# Mutational analysis of a nanobody interface with ferredoxin

The ferredoxin surface covered by this nanobody (VHH) comprised cysteine-containing loops and adjoining helices, largely nonpolar but with acidic residues nearby. All structures and binding outcomes described here were predicted rather than measured.

Target sequence: MPKYVIEQVRDECIGCGVCAGLCPDNWEMAEDGKSNLLNAELDDLGCNMEAAQSCPVNCIHIYEVTDGERKQLI

Starting binder: EVQLVESGGGLVQPGRSLTLSCAASGFTVSINVTGWYRQAPGKQRELVAAIARDRIAYADSVKGRFTISRDNAKNSIYLQMNSLRPEDTALYYCAAFVRDYGETDDYWGQGTQVTVSS

Predicted complex (target, then binder):
């Protein structure tokens, strides 16, 4: 099981590009002008927490998975 | 009425510097995500630099060469562009993502052209 799960509420994304700028290893801009999440299941968050914290619409949510339970971090 | 007015673009030789300015009105720069974006012919508009609360994001291609700053008293943001390259040629936009009671709306200036050529 991954340690972290990331969820993007893509309908809320406004295409500001900040997540792709802060975290290009896991976020890229798509043809529709919104960002794409490349890997939603991770053992190491890396830059993804910074990307989530900086989203102006707060459309990126991160969960920590412990013993099969999921706790929302953001 | 929200307005963003860019200035400072021009034609410069590679290796030179420019400073872009963006004067904002109708909202407070210091409490909203604001930044600089650019669009080259035939390409998608891309982030150059943004200030999100206490964090600053830069595109990888400009890190170390460009610096975004904010002057709260003048309600303005700036982009210092050093060591300019031909690939920095683009129309540069100032943008703001203004939060109002649970919704965020985006606002864009008209753009200022930066051309880097030998």
């Amino acid at each position: 099981m991954p340690k972290y799960v990331i969820e993007q509420v893509r309908d809320e994304c406004i295409g500001c590009g900040v997540c792709a700028g802060l975290c290009p290893d896991n976020w890229e801009m798509a043809e529709d002008g919104k960002s794409n999440l490349l890997n939603a299941e991770l053992d190491d968050l890396g830059c993804n927490m910074e990307a989530a914290q900086s989203c102006p619409v707060n459309c990126i949510h991160i969960y920590e998975v412990t013993d099969g339970e999921r706790k929302q971090l953001i | 009425e929200v307005q963003l007015v860019e200035s400072g673009g021009g034609l410069v030789q590679p290796g030179r510097s420019l400073t872009l300015s963006c004067a904002a009105s109708g909202f407070t720069v210091s409490i909203n995500v604001t930044g600089w974006y650019r669009q080259a012919p035939g390409k998608q508009r891309e982030l150059v630099a943004a200030i999100a609360r206490d964090r600053i994001a830069y595109a990888d291609s400009v890190k170390g060469r460009f610096t975004i700053s904010r002057d709260n008293a003048k309600n303005s943001i700036y982009l210092q562009m050093n060591s300019l390259r031909p690939e920095d040629t683009a129309l540069y936009y100032c943008a703001a993502f203004v939060r109002d009671y649970g919704e965020t709306d985006d606002y864009w200036g008209q753009g200022t052209q930066v051309t880097v050529s030998s």

Numbering is sequential along each chain and follows no antibody scheme. Each mutant was made from, and compared with, the best design at that point, termed the template.

## CDR3 and the target loops

T104V with D106E was predicted to enhance affinity greatly over the starting design. Binder T104 had hydrogen-bonded to the backbone of target P56 and touched V57, whereas valine made nonpolar contact with both. E106 reached target I14, where the shorter aspartate had lacked a steady partner. Better coverage of these hydrophobic residues may have outweighed the lost hydrogen bond. Both mutations were carried forward.

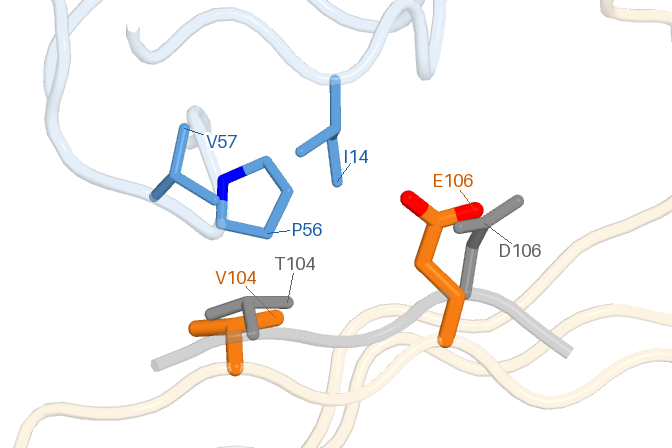
T104V and D106E beside target I14, P56 and V57, with old side chains in gray, new ones in orange and target residues in blue. In every panel, a dashed line is a polar contact in that particular model; a bond that most other predictions lack is treated as absent in the text.

Under F97M with E106Y, predicted affinity moved sharply downward. Binder F97 had rested against target I14, C16 and P56, and E106 against I14. The mutant could not be placed reliably, so its contacts were unknown.

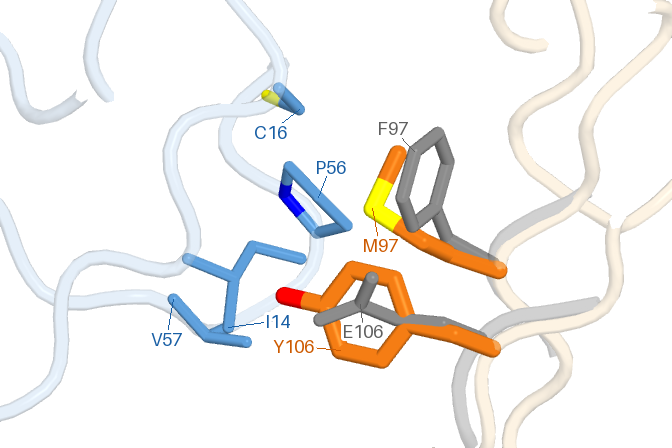
F97M and E106Y superimposed on the template pose, near target I14, C16, P56 and V57.

## CDR1 and CDR2 around target V18

The binder was altered by V29S and T34I, and its modelled grip tightened. Neither CDR1 position contacted the target steadily before or after, suggesting an indirect effect. Binder V33 gained contact with target V18, binder Q44 moved its hydrogen bond from the backbone of target E31 to that of A30, and binder A52 eased away from target S54. This mutant became the template.

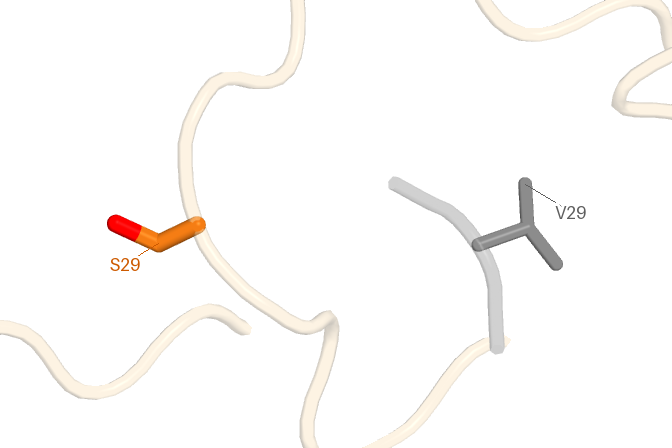
V29S, with the previous binder superimposed on the new pose and no target residue close enough to draw.

A52V left predicted affinity greatly diminished. Alanine in this CDR2 position had only grazed target V18 and S54, while valine lay against both. The closer contact did not explain the loss.

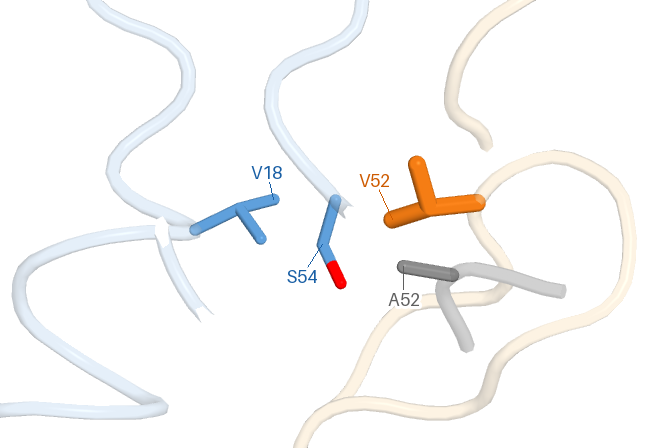
A52V beside target V18 and S54.

With V33I introduced, computed affinity held about steady. Isoleucine met target V18 and P56 as valine had, consistent with a conservative exchange, and binder V104 picked up contact with P56. The template kept V33.

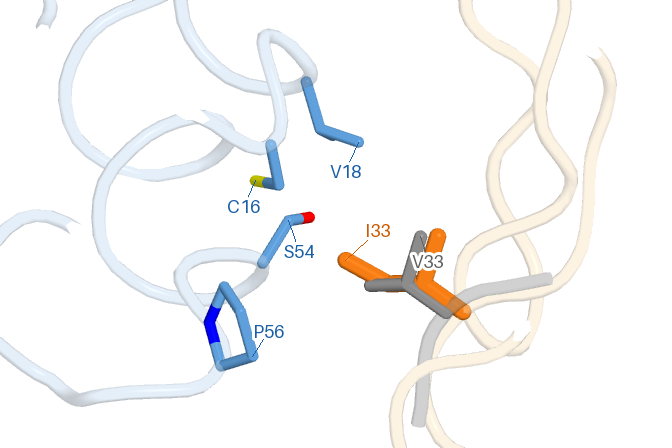
V33I among target C16, V18, S54 and P56.

A50E with A52T was predicted to reduce affinity severely. Both binder alanines had lightly touched target V18, with A52 also near S54, and no dependable pose emerged for the mutant. A charge beside nonpolar V18 may have been costly, as may the branched threonine.

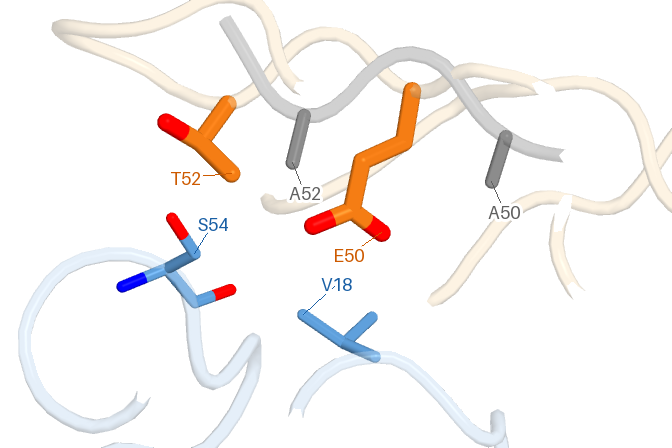
A50E and A52T near target V18 and S54.

Under V33Y with A50I, expected affinity moved downward. Binder V33 had contacted target V18 and P56; tyrosine lay along S54, C55 and P56 and hydrogen-bonded to the S54 backbone. Binder I50 engaged target V18, while binder R55 lost target L22. The larger side chains may have made their contacts at the expense of the surrounding fit.

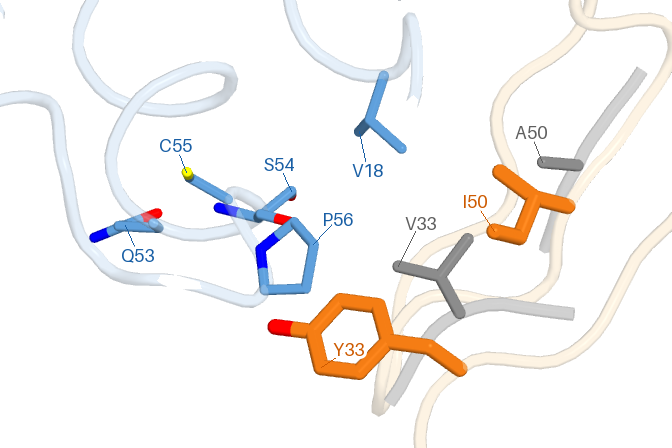
V33Y and A50I with target V18, Q53, S54, C55 and P56.

## The patch around target I14 and P56

Altering the binder by V33D and V104Y greatly loosened its predicted grip. The valines had covered target V18 and P56, and V57, respectively, and the mutant's placement was uncertain. Burial of a carboxylate or crowding by tyrosine could each have been responsible.

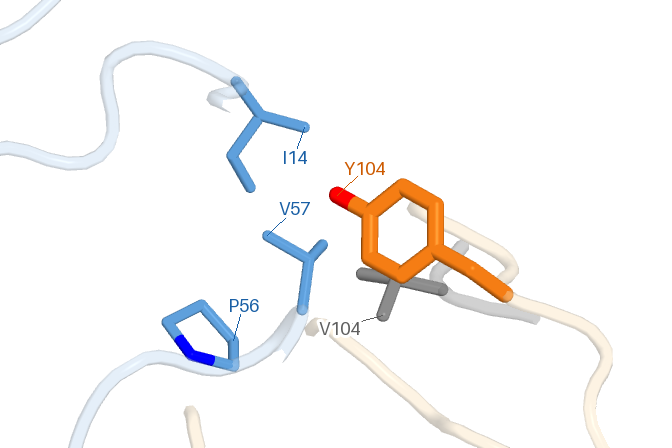
V104Y near target I14, P56 and V57.

F97H with R99Y left computed affinity far below that of the template. The pair replaced both the phenyl ring on target I14, C16 and P56 and the arginine that hydrogen-bonded to the P56 backbone. No credible complex was obtained. The more polar histidine may have suited this patch poorly, although its effect was not isolated.

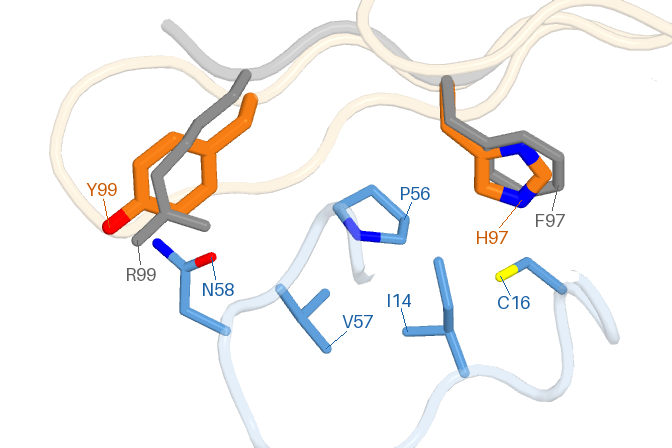
F97H and R99Y superimposed on the template pose, near target I14, C16, P56, V57 and N58.

With F97I and E106L introduced, predicted affinity fell steeply. The original binder residues had shared target I14, and their replacements yielded no trustworthy pose. Since both new side chains were nonpolar, hydrophobicity alone appeared insufficient here.

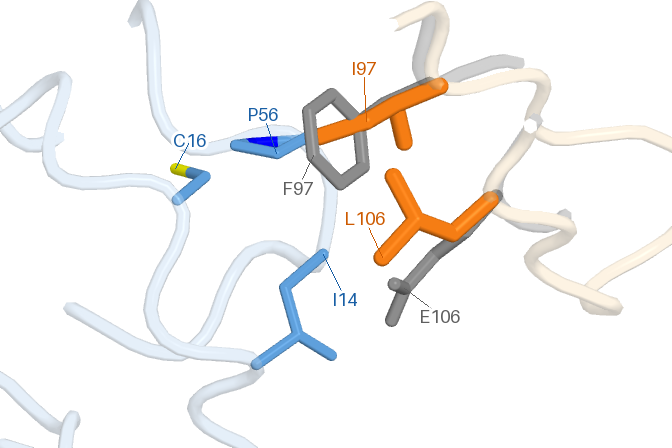
F97I and E106L near target I14, C16 and P56.

F97Y with E106A was predicted to reduce affinity greatly. The binding geometry was again unresolved. Tyrosine kept the ring that had covered target I14, C16 and P56 but added a hydroxyl, while alanine lacked the reach of glutamate toward I14. Either change could have mattered.

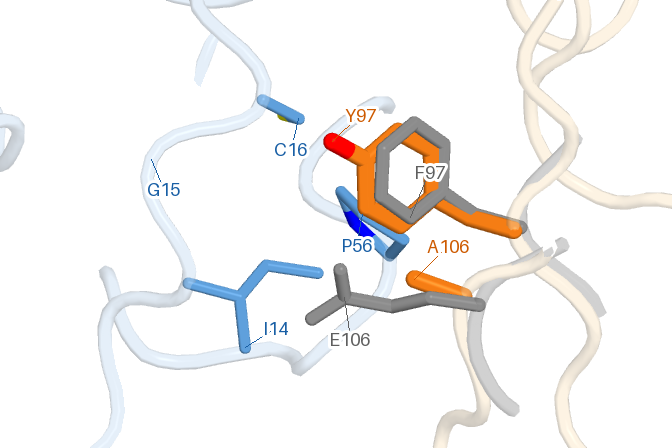
F97Y and E106A near target I14, G15, C16 and P56.

## CDR1 and CDR2 along the target helices

Under Y58N, modelled affinity scarcely moved. Both side chains only brushed target G21, consistent with a peripheral position. Binder R99 gained a hydrogen bond to the backbone of target V57 without evident benefit, and the template was unchanged.

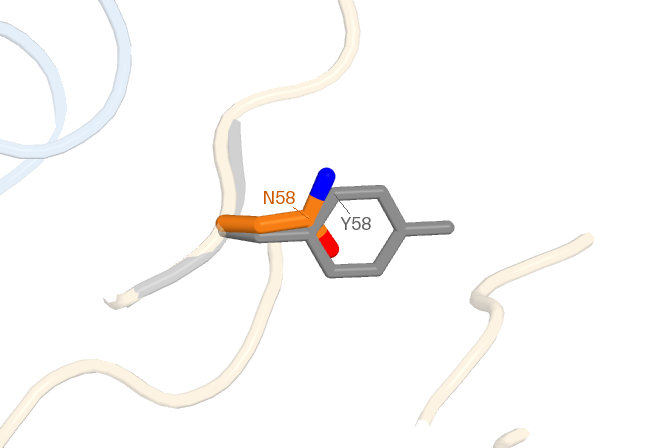
Y58N, with no target residue close enough to draw.

The binder was altered by T28I and A52V, which loosened its predicted grip. Position 28 remained without a steady contact, while V52 met target V18 and P56 in place of alanine's faint contacts with V18 and S54. Binder V33 lost target V18, binder L47 shifted from target G17 to V18 and G21, and binder R55 from target L22 to Q53. This rearrangement suggested that the template did not readily accommodate the pair.

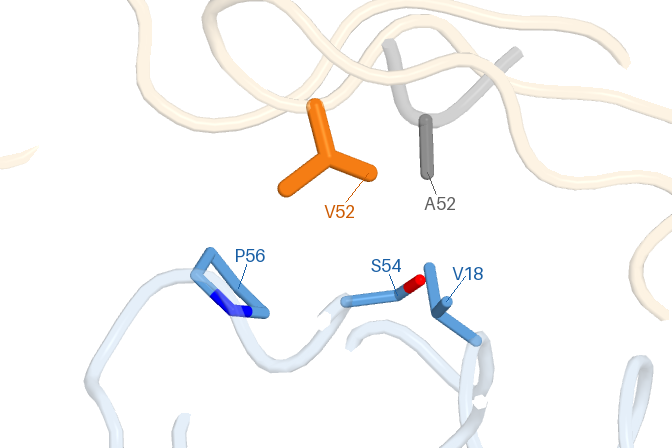
A52V beside target V18, S54 and P56.

N32F improved predicted affinity over the template. The CDR1 asparagine had hardly reached target P56, whereas phenylalanine lay against both S54 and P56. Binder R99 gained a hydrogen bond to the backbone of target C55, and binder V104 gained contact with P56. Aromatic rings associate favorably with proline, which plausibly contributed. F32 was carried forward.

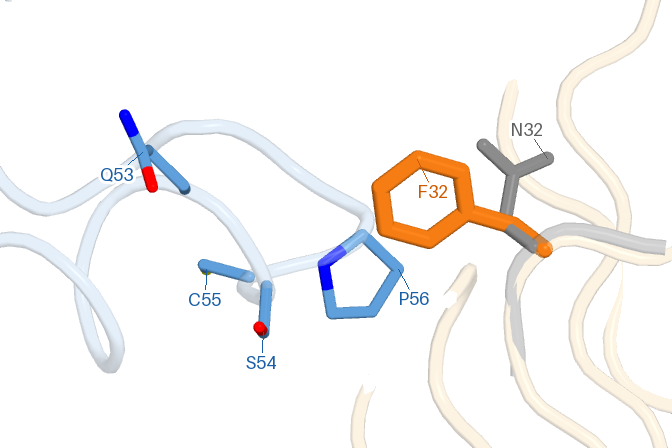
N32F beside target Q53, S54, C55 and P56.

With R53Y and A57K introduced, expected affinity fell sharply. Binder R53 had only skimmed target Q53, but binder A57 had sat against target G21 and L22. The mutant could not be positioned with confidence. A long, charged lysine may have fitted poorly against that helix, although R53Y could also have contributed.

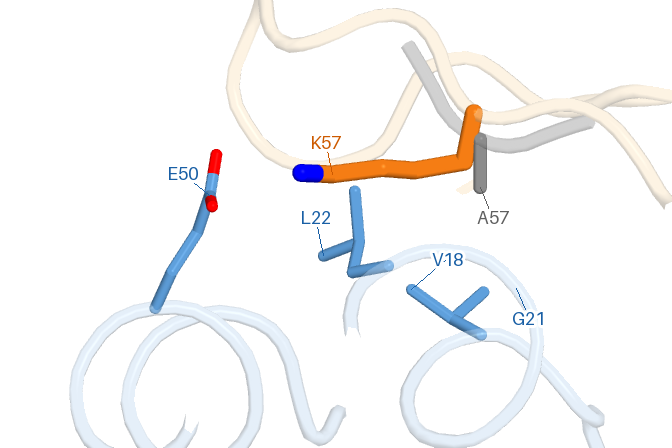
A57K superimposed on the template pose, near target V18, G21, L22 and E50.

F32I with Y58L was predicted to reduce affinity. Isoleucine kept contact with target P56 but lost S54, and binder R99 lost hydrogen bonds to target N58 and the C55 backbone. Binder L58, like tyrosine, was marginal to target G21. Given the earlier tolerance of Y58N, removal of the F32 ring was the likelier cause.

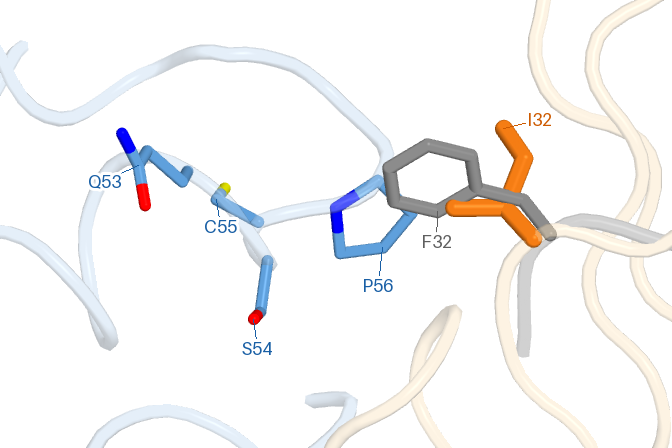
F32I beside target Q53, S54, C55 and P56.

Under V33I with A52V, computed affinity moved upward. Binder I33 added target C16 to its contacts with V18 and P56, and V52 settled against target V18 and S54, which alanine had only grazed. Binder R55 gained a hydrogen bond to target Q53, and binder D60 reached target P24. Singly, before F32 was present, V33I had been neutral and A52V strongly unfavorable. The benefit therefore seemed to depend on their pairing, on F32, or on both. The two mutations entered the template.

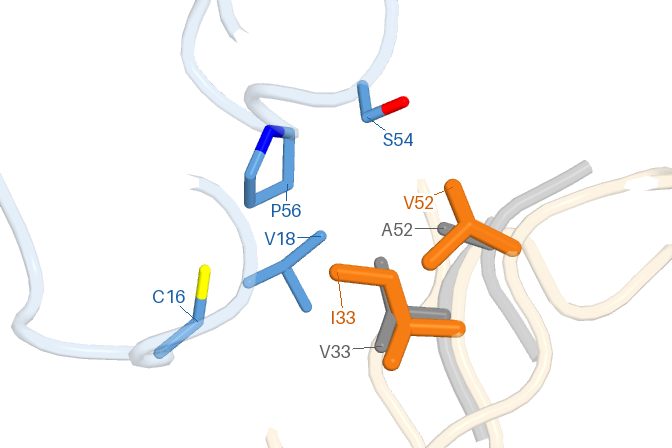
V33I and A52V with target C16, V18, S54 and P56.

## CDR3 at target I14 and C16

Altering the binder by F97S greatly loosened its modelled grip. Phenylalanine had covered target I14 and C16, whereas serine made no lasting contact and the pose shifted. Binder F32 left target S54 and C55 for I14, and binder I33 lost target V18, while binder L47 and V52 gained target G21 and P56, respectively. This single mutation suggested that F97 held the binder in register, and the template retained it.

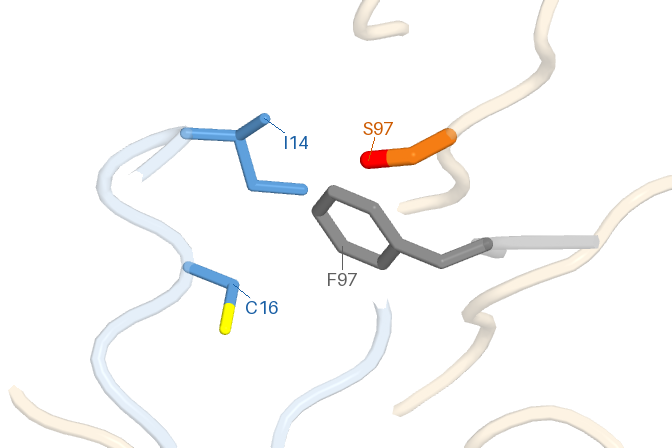
F97S near target I14 and C16.

## The complete interface

The best design combined V29S, N32F, V33I, T34I, A52V, T104V and D106E, and was predicted to bind far better than the starting nanobody, with a confidently modelled interface.

Final binder: EVQLVESGGGLVQPGRSLTLSCAASGFTSSIFIIGWYRQAPGKQRELVAAIVRDRIAYADSVKGRFTISRDNAKNSIYLQMNSLRPEDTALYYCAAFVRDYGEVDEYWGQGTQVTVSS

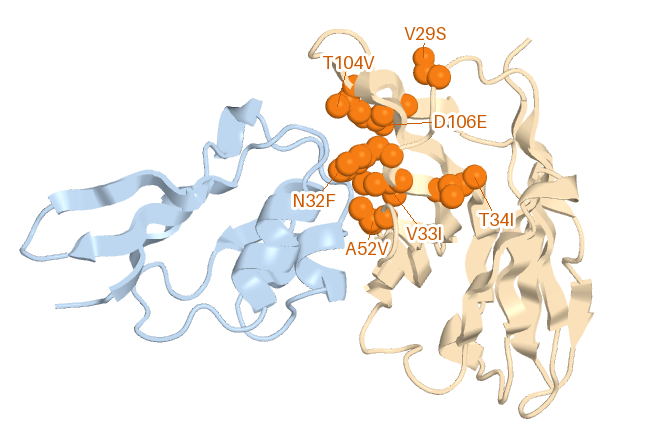
The final complex, with the target in pale blue, the binder in pale orange and side chains that differ from the start as orange spheres.

The predictions favored close nonpolar coverage of target I14, C16, V18, P56 and V57. On the binder, this meant phenylalanine at 97 and 32 and branched aliphatic residues at 33 and 104, with V104 adopted alongside E106. Valine at 52 was favored only in the company of F32 and I33; otherwise alanine fared better. Polar contacts completed the site: binder Y37 and Q44 hydrogen-bonded to the target backbone at C16 and A30, respectively, and R99 at C55 and P56, while binder R55 formed a salt bridge with target E50. Their individual contributions were not tested.

The predictions disfavored every mutant that replaced F97, as well as those that put charged or much bulkier residues at binder positions 33, 50, 57 or 104, although the latter evidence came from paired mutations. Added contacts did not by themselves signal better predicted binding, and larger side chains appeared useful only where their neighbors could accommodate them.